# Nanobody substitutions against a bacterial nucleotidyltransferase

The target is a nucleotidyltransferase from Gammaproteobacteria.

Target sequence: MNANPDRWKQRLQNLIKAQQRLKRACAQESYSELELAGLVQTFEFSFELTWKTLKDLLEFEGFDVASPRSVFRTALEAKHLSSEQCEIMLEALIKRNLLAHTYDESNVLEAQSLILESFSPVIEQITQSLESKSLETKH

Starting nanobody, numbered sequentially along the chain: QLQLVESGGGLVQAGGSMRLSCAASGFSGIFSMGWHRQAPGKQRELVAKIALLLKTYDDSVKGRFTISRDNTKNTVYLQMNSLKVEDTAVYYCAARIYLGGPKLDYWGQGTQVTVSS

Co-folded model of the target and the binder:
């Protein structure tokens, strides 16, 4: 019983660290080719931790979810995500999968814009919301 | 060739509404667009931004201002409702472009919004 309630909170600690690293990477004014690869890798790590933390929370709440897509849609239904956050994370899933199969300059440049303007801010919002949930006191 | 043209500013009474428009020309690739404002003696500050999938608002305007984009005309709008005297400022349209390298910011000429009590 107690081990299951702690799983999502334990993963959340890793997500917080990854999200902070992603935020720092997004604050740069310009990126070399190597730095763009680092930005993409940092995004992918934060993205992975985001959906897995949500998965652990949903399983703790009694939902049966397995894929990133089902996690995001179920998180929306369970009111852990807004409709906008869900749509942006589904787009993030598509882009992450594209980069895993086809890593070329045009895909990386498109990913830069999406990470900086949409994906990183939404990952931050989700992380902050999960932090608030982890601090809630039952009475 | 990159140009941002604002329209819609002017004088309005407190509690009133106003809509700003910004038409972008010569832009290619993925970008964000938004509105900043600068009151006399203050720094230019973000009011609202619309990127690909995400809208962002300054706390002072949430619930009163709405940013939107017409992709068929490459135009962004700022609908300003329940205007207050402190909303008086020059409003600038801005665009940011990311093409792998430096972040590039482009600005319009600005349009005056004056809210009278």
């Amino acid at each position: 019983m107690n081990a299951n309630p702690d799983r999502w909170k334990q993963r959340l600690q890793n997500l917080i660290k990854a999200q902070q690293r992603l935020k720092r990477a997004c604050a740069q004014e310009s990126y070399s080719e190597l730095e763009l690869a680092g930005l993409v890798q940092t995004f992918e790590f934060s993205f992975e931790l985001t959906w897995k933390t949500l998965k652990d929370l949903l399983e703790f709440e009694g939902f049966d979810v397995a894929s990133p897509r089902s996690v995001f849609r179920t998180a929306l239904e369970a009111k852990h995500l807004s409709s906008e956050q869900c749509e942006i994370m589904l787009e993030a899933l598509i882009k992450r999968n594209l980069l895993a199969h086809t890593y070329d300059e045009s895909n990386v440049l498109e990913a830069q814009s999406l990470i900086l303007e949409s994906f990183s801010p939404v990952i931050e919002q989700i992380t902050q919301s999960l932090e608030s949930k982890s601090l809630e006191t039952k009475h | 060739q990159l140009q941002l043209v604002e329209s819609g500013g002017g004088l309005v009474q407190a509690g009133g509404s106003m809509r700003l428009s910004c038409a972008a020309s010569g832009f290619s690739g993925i970008f964000s667009m938004g509105w900043h404002r600068q009151a006399p003696g203050k720094q230019r500050e973000l009011v609202a931004k619309i990127a690909l999938l995400l809208k962002t608002y300054d706390d002072s305007v949430k619930g009163r201002f709405t940013i939107s984009r017409d992709n068929t005309k490459n135009t962004v709008y700022l609908q300003m409702n329940s205007l207050k005297v402190e909303d008086t400022a020059v409003y600038y349209c801005a665009a940011r472009i990311y093409l792998g390298g430096p972040k590039l910011d482009y600005w319009g000429q600005g349009t005056q919004v004056t809210v009278s009590s």

Every structure and outcome here comes from computation rather than measurement.

## Trial 1: L54P and L99Y

Is the L54P/L99Y variant predicted to lose affinity for the target?

Result: Yes, predicted affinity falls, and the starting design remains the current lead. In the binder's CDR2 loop, Leu54 rests against target Ile88, Pro121 and Val122, while Leu99 in CDR3 only grazes the target. The variant has no reliable pose, perhaps because proline covers that hydrophobic patch poorly.

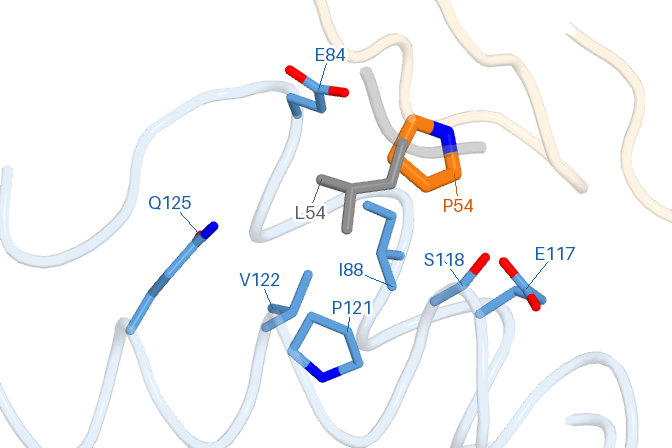
L54P, with the old side chain gray, the new one orange, and target residues including Ile88, Pro121 and Val122 blue. Throughout, dashed lines are the polar contacts of just the one model drawn; the description keeps to bonds found in a majority of the models.

## Trial 2: L54I and P102L

Suppose L54I and P102L were present. Would we expect a poorer binder?

Result: Yes, a poorer one is predicted. Isoleucine keeps binder position 54 hydrophobic but branches closer to the backbone, and CDR3's Pro102 only brushes target Glu29 and Ser30. With no dependable model of the variant, either substitution could be responsible.

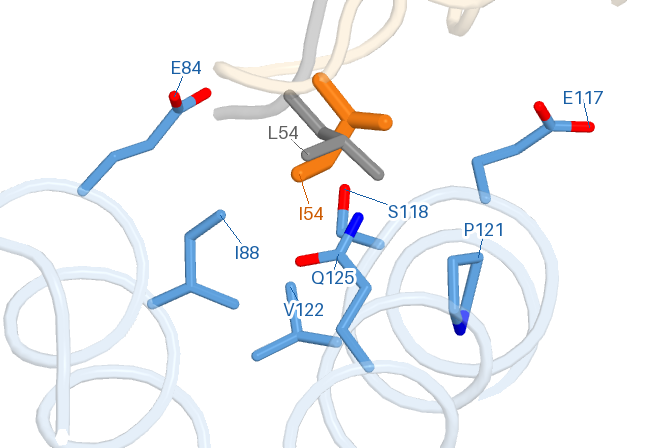
L54I beside target Ile88, Pro121 and Val122.

## Trial 3: K55T and P102T

If K55T and P102T were made, would modelled binding suffer?

Result: No, it is predicted to improve, and this variant becomes the current lead. Both old residues hardly reach the target. Now Thr55 in CDR2 makes a backbone hydrogen bond to target Glu84, and Thr102 nestles against target Ser30, hydrogen bonding to it.

Elsewhere, binder Arg96 gains a salt bridge to target Glu117, and binder Gly101 gains backbone hydrogen bonds to target Tyr31 and Gln112. Better anchoring of both loops may explain the gain.

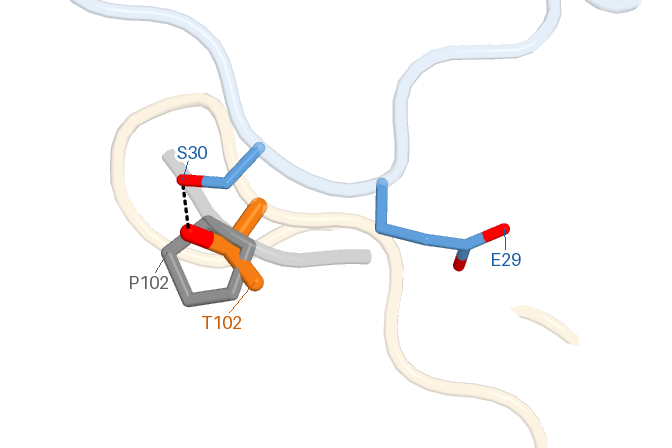
P102T beside target Glu29 and Ser30.

## Trial 4: A51G and L54I

Does the A51G/L54I variant lose predicted affinity?

Result: Yes, a great deal. In the current lead's CDR2, Ala51 touches target Glu117, and Leu54 fits against target Ile88, Ser118, Pro121 and Val122. The variant cannot be placed with confidence. Glycine may loosen the loop, while isoleucine may be the wrong shape for the patch.

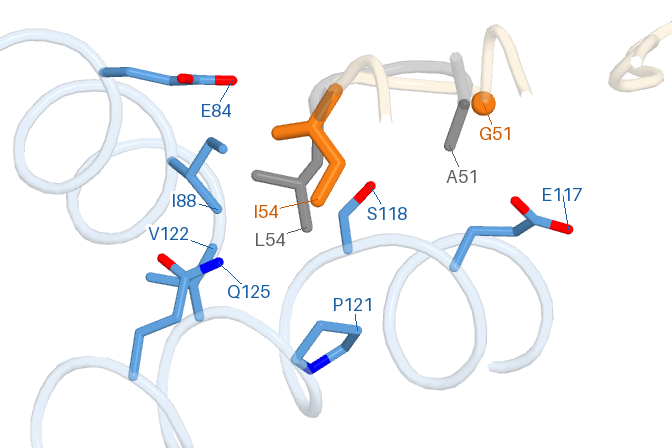
A51G and L54I with target Ile88, Glu117, Ser118 and Pro121.

## Trial 5: T55F and Y98L

Suppose the nanobody carried T55F and Y98L. Would it be a poorer binder in the model?

Result: No, a far better one is predicted, and both substitutions carry forward. Binder Phe55 keeps the backbone bond to target Glu84. In CDR3, Leu98 still lies against target Gln112, Ser113 and Leu116 but loses tyrosine's packing and hydrogen bond with Glu117. Binder Leu52 picks up contact with that glutamate, among other small shifts, but the contacts do not explain so large a gain.

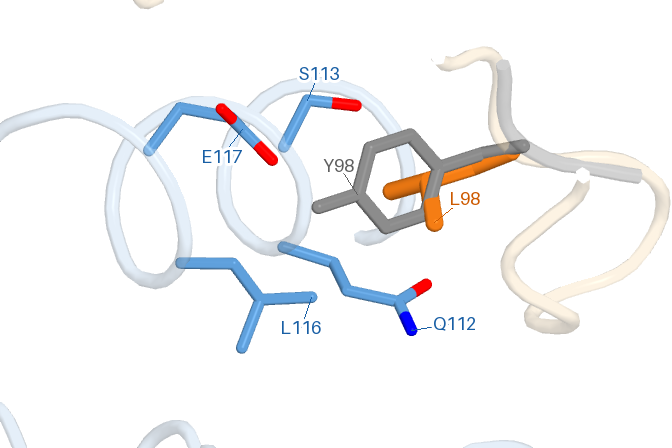
Y98L among target Gln112, Ser113, Leu116 and Glu117.

## Trial 6: L54F and G101E

If L54F and G101E were introduced, would predicted binding suffer?

Result: Yes, severely. Binder Leu54 sits against the target's Ile88 patch, and binder Gly101 bonds through its backbone to target Tyr31 and Gln112. No trustworthy pose emerges for the variant. Both replacements are larger, so crowding at either site is plausible.

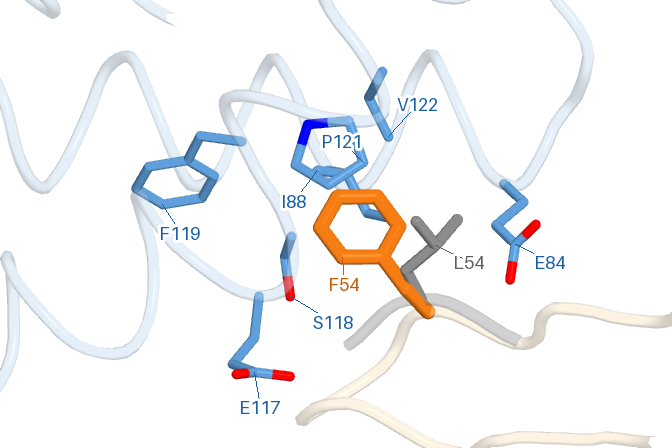
L54F, overlaid on the earlier design's pose, near target Ile88, Pro121 and Val122.

## Trial 7: G101S and T102S

Is the G101S/T102S variant expected to lose affinity?

Result: Yes, the predicted loss is large. Serine adds a side chain where binder Gly101 meets the backbone of target Tyr31. At binder position 102 it keeps a hydroxyl but drops a methyl group that may help packing against target Ser30. The variant's placement is too uncertain to tell which matters.

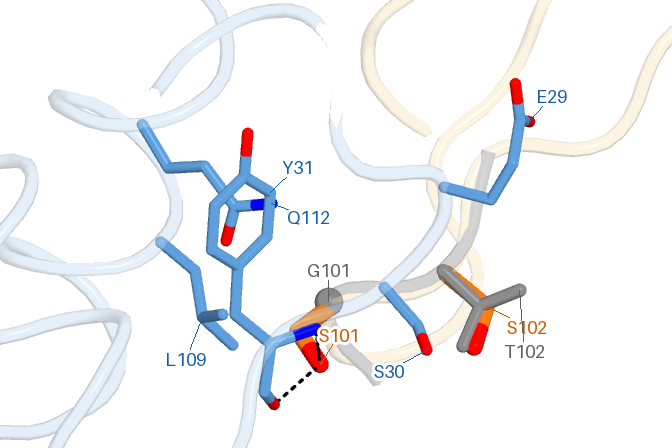
G101S and T102S near target Ser30, Tyr31 and Gln112.

## Trial 8: L53Q and K103R

Suppose L53Q and K103R were present. Would predicted binding be poorer?

Result: Yes, much poorer. Leu53 in CDR2 contacts target Ile88, Glu91, Leu114 and Ser118, while Lys103 in CDR3 hydrogen bonds to the target backbone at Cys26, Gln28 and Glu29. The variant finds no convincing pose. Polar glutamine may suit the first site badly, and arginine's broader tip may not fit the second.

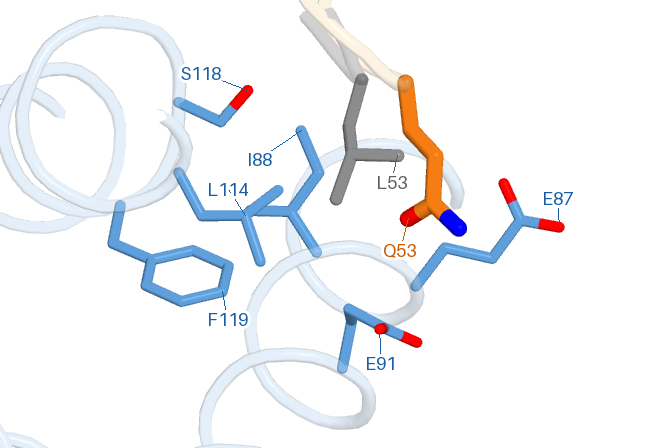
L53Q among target Ile88, Glu91, Leu114 and Ser118.

## Trial 9: S32A and L54G

If S32A and L54G were made, would computed binding suffer?

Result: Yes, heavily. Alanine removes the hydroxyl through which binder Ser32, in CDR1, bonds to target Glu117. Glycine removes the whole side chain covering target Ile88, Pro121 and Val122. Either loss could matter, and the model cannot settle on a pose.

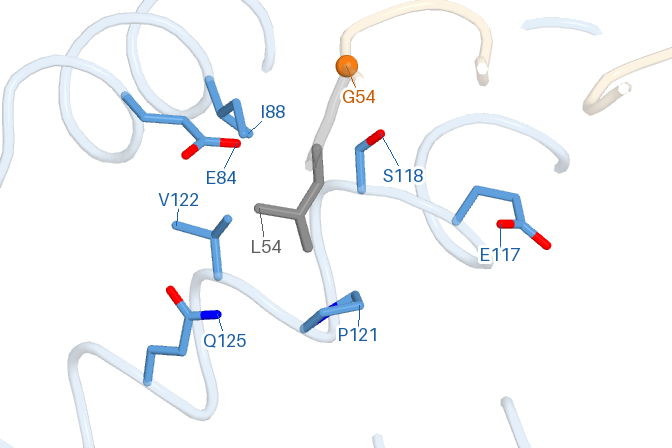
L54G facing target Ile88, Pro121 and Val122.

## Trial 10: S32A and G101R

Does the S32A/G101R variant lose modelled affinity?

Result: Yes, it does. Binder Ala32 loses the hydrogen bond to target Glu117. Binder Arg101 keeps glycine's backbone bonds and adds packing against target Tyr31, Ser32, Glu33 and Leu36, while contacts shift elsewhere. Extra contacts evidently do not guarantee a better prediction. Because S32A permits a pose here, L54G looks the likelier cause of trouble in trial 9.

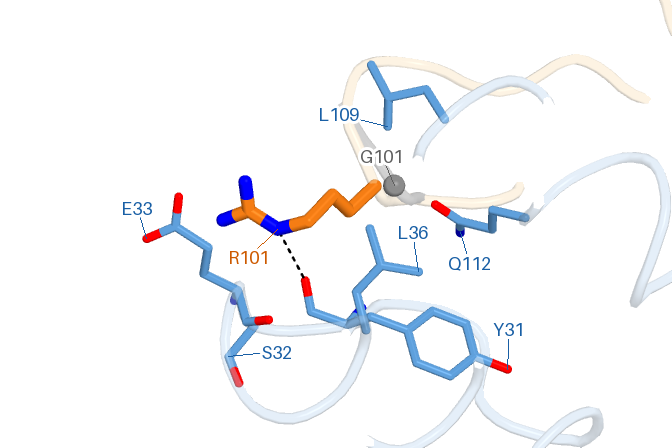
G101R alongside target Tyr31, Ser32, Glu33 and Leu36.

## Trial 11: F55K and L98Y

Suppose F55K and L98Y were in place. Would we expect a poorer binder?

Result: Yes, a far poorer one is predicted. Binder Tyr98 regains its hydrogen bond to target Glu117, and binder Lys55 keeps the backbone bond to target Glu84. Binder Ile30 and Leu52 lose some packing, but the contacts at the substituted positions do not account for the drop.

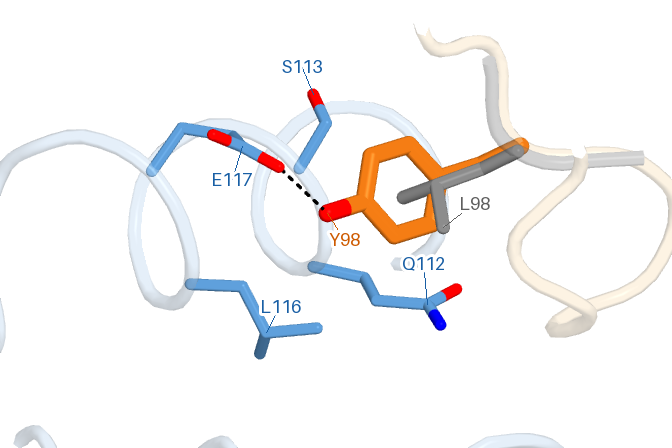
L98Y beside target Gln112, Ser113, Leu116 and Glu117.

## Trial 12: F55Y and L98Y

If F55Y and L98Y were made, would modelled binding suffer?

Result: No, it is predicted to improve, making this the current lead. Binder Tyr98 again bonds to target Glu117, and Tyr55 retains the backbone bond to target Glu84.

This variant differs from trial 11 only at position 55, so the predictions clearly prefer tyrosine to lysine there. The shared backbone bond cannot explain why; an aromatic ring might help support the loop's shape.

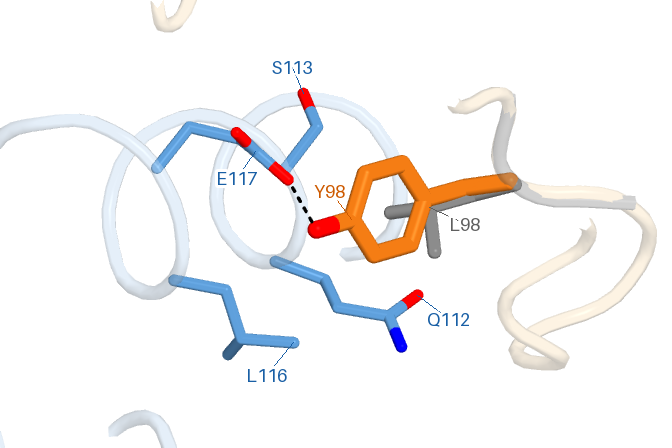
L98Y with target Gln112, Ser113, Leu116 and Glu117.

## Trial 13: L53Q and G101V

Is the L53Q/G101V variant predicted to lose affinity?

Result: Yes, by a wide margin. Glutamine brings a polar amide to where binder Leu53 meets target Ile88 and Leu114. Valine could restrict the backbone shape that lets binder Gly101 bond to target Tyr31. Both explanations are tentative, as the variant lacks a reliable pose.

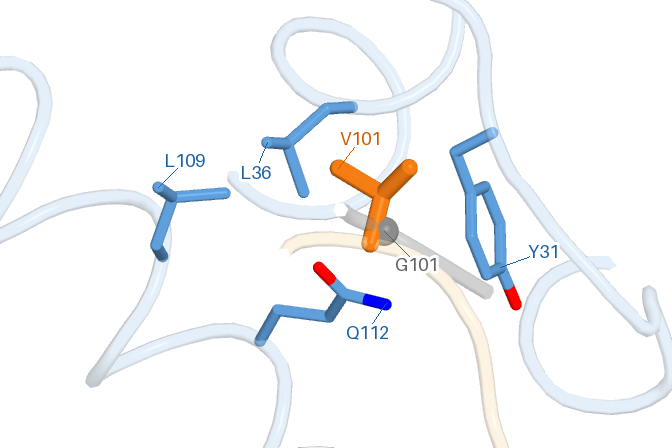
G101V near target Tyr31, Leu36, Leu109 and Gln112.

## Trial 14: L52N and Y55H

Suppose L52N and Y55H were present. Would the modelled binder be poorer?

Result: Yes, predicted binding weakens. In CDR2, Leu52 lies across target Ser113, Leu114 and Glu117. Asn52 keeps the Leu114 contact and hydrogen bonds to target Glu91 and Ser118, while His55 adds a bond to target Glu84. However, binder Ser32 and Ala51 lose their bonds to target Glu117 and Ser118, respectively, suggesting that the new polar contacts disturb the existing fit.

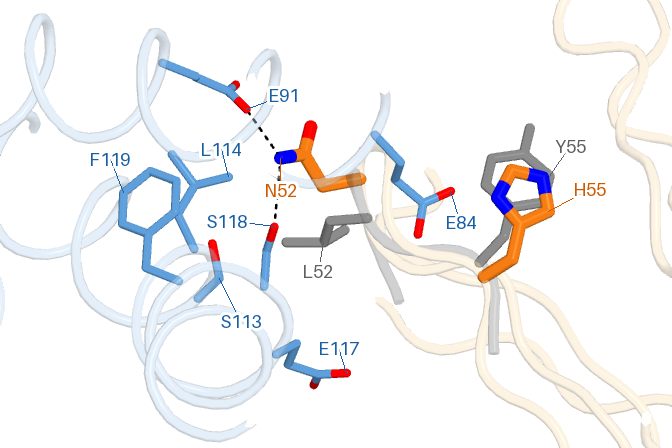
L52N and Y55H with target Glu84, Glu91, Leu114 and Ser118.

## Trial 15: L53G and G101D

If L53G and G101D were introduced, would predicted binding suffer?

Result: Yes, greatly. Glycine strips away the binder side chain that rests on target Ile88 and Leu114, and aspartate puts a charge beside the backbone bond to target Tyr31. Either could be costly, but there is no credible pose to check.

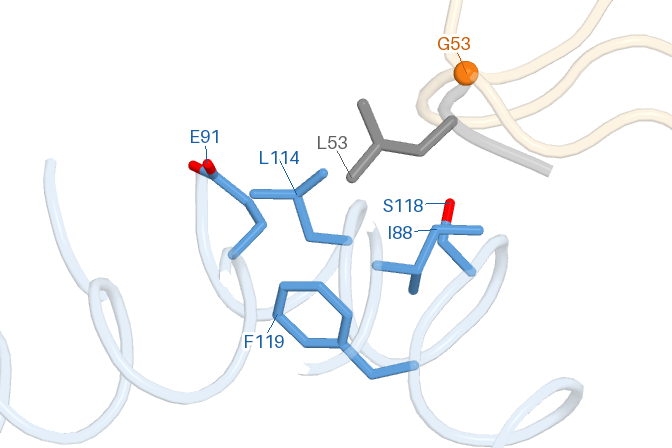
L53G, overlaid on the earlier design's pose, near target Ile88, Glu91 and Leu114.

## Trial 16: Y98L and G101N

Does the Y98L/G101N variant lose computed affinity?

Result: Yes, it drops sharply. Binder Leu98 touches only target Gln112, giving up tyrosine's contacts with Ser113, Leu116 and Glu117. Binder Asn101 holds on to target Tyr31 but loses the bond to Gln112. Binder Lys49 also loses its salt bridge to target Glu117, and Thr102 its bond to target Ser30. Leu98 works in an earlier lead, so Asn101 or the combination is the likelier problem.

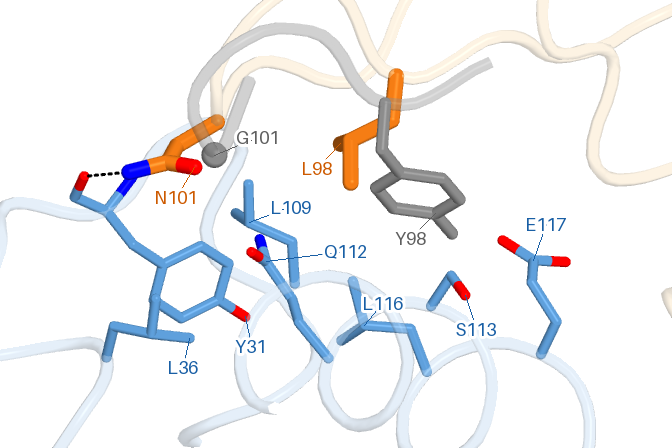
G101N and Y98L among target Tyr31, Gln112, Leu116 and Glu117.

## What this target wants from a binder

The best design overall comes from trial 12. It differs from the start by K55Y and P102T and is predicted to bind far better, with moderate confidence in the modelled interface.

Final sequence: QLQLVESGGGLVQAGGSMRLSCAASGFSGIFSMGWHRQAPGKQRELVAKIALLLYTYDDSVKGRFTISRDNTKNTVYLQMNSLKVEDTAVYYCAARIYLGGTKLDYWGQGTQVTVSS

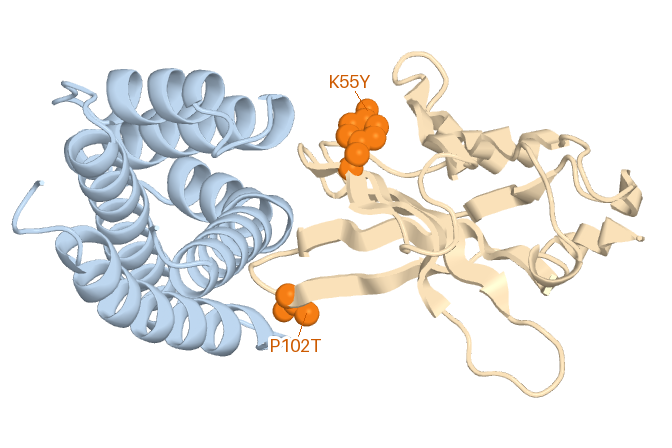
The final complex, with the target pale blue, the binder pale orange, and side chains that differ from the start as orange spheres.

The predictions favor a hydrophobic CDR2, with binder Leu52, Leu53 and Leu54 covering the target helices around Ile88, Leu114, Pro121 and Val122, followed by an aromatic residue at position 55. They also favor polar partners for target Glu117, supplied by binder Ser32, Lys49 and Tyr98, although leucine can serve at 98.

Along the target's Cys26 to Tyr31 stretch, the favored CDR3 has Gly101 for backbone pairing, Thr102 to hydrogen bond with target Ser30, and Lys103 to reach the target backbone.

The predictions argue against polar replacements for the CDR2 leucines, shrinking Leu53, reshaping Leu54, or adding a side chain at 101. Every such variant fares worse, though each carries a second substitution, so the evidence lies in the overall pattern more than in any single trial.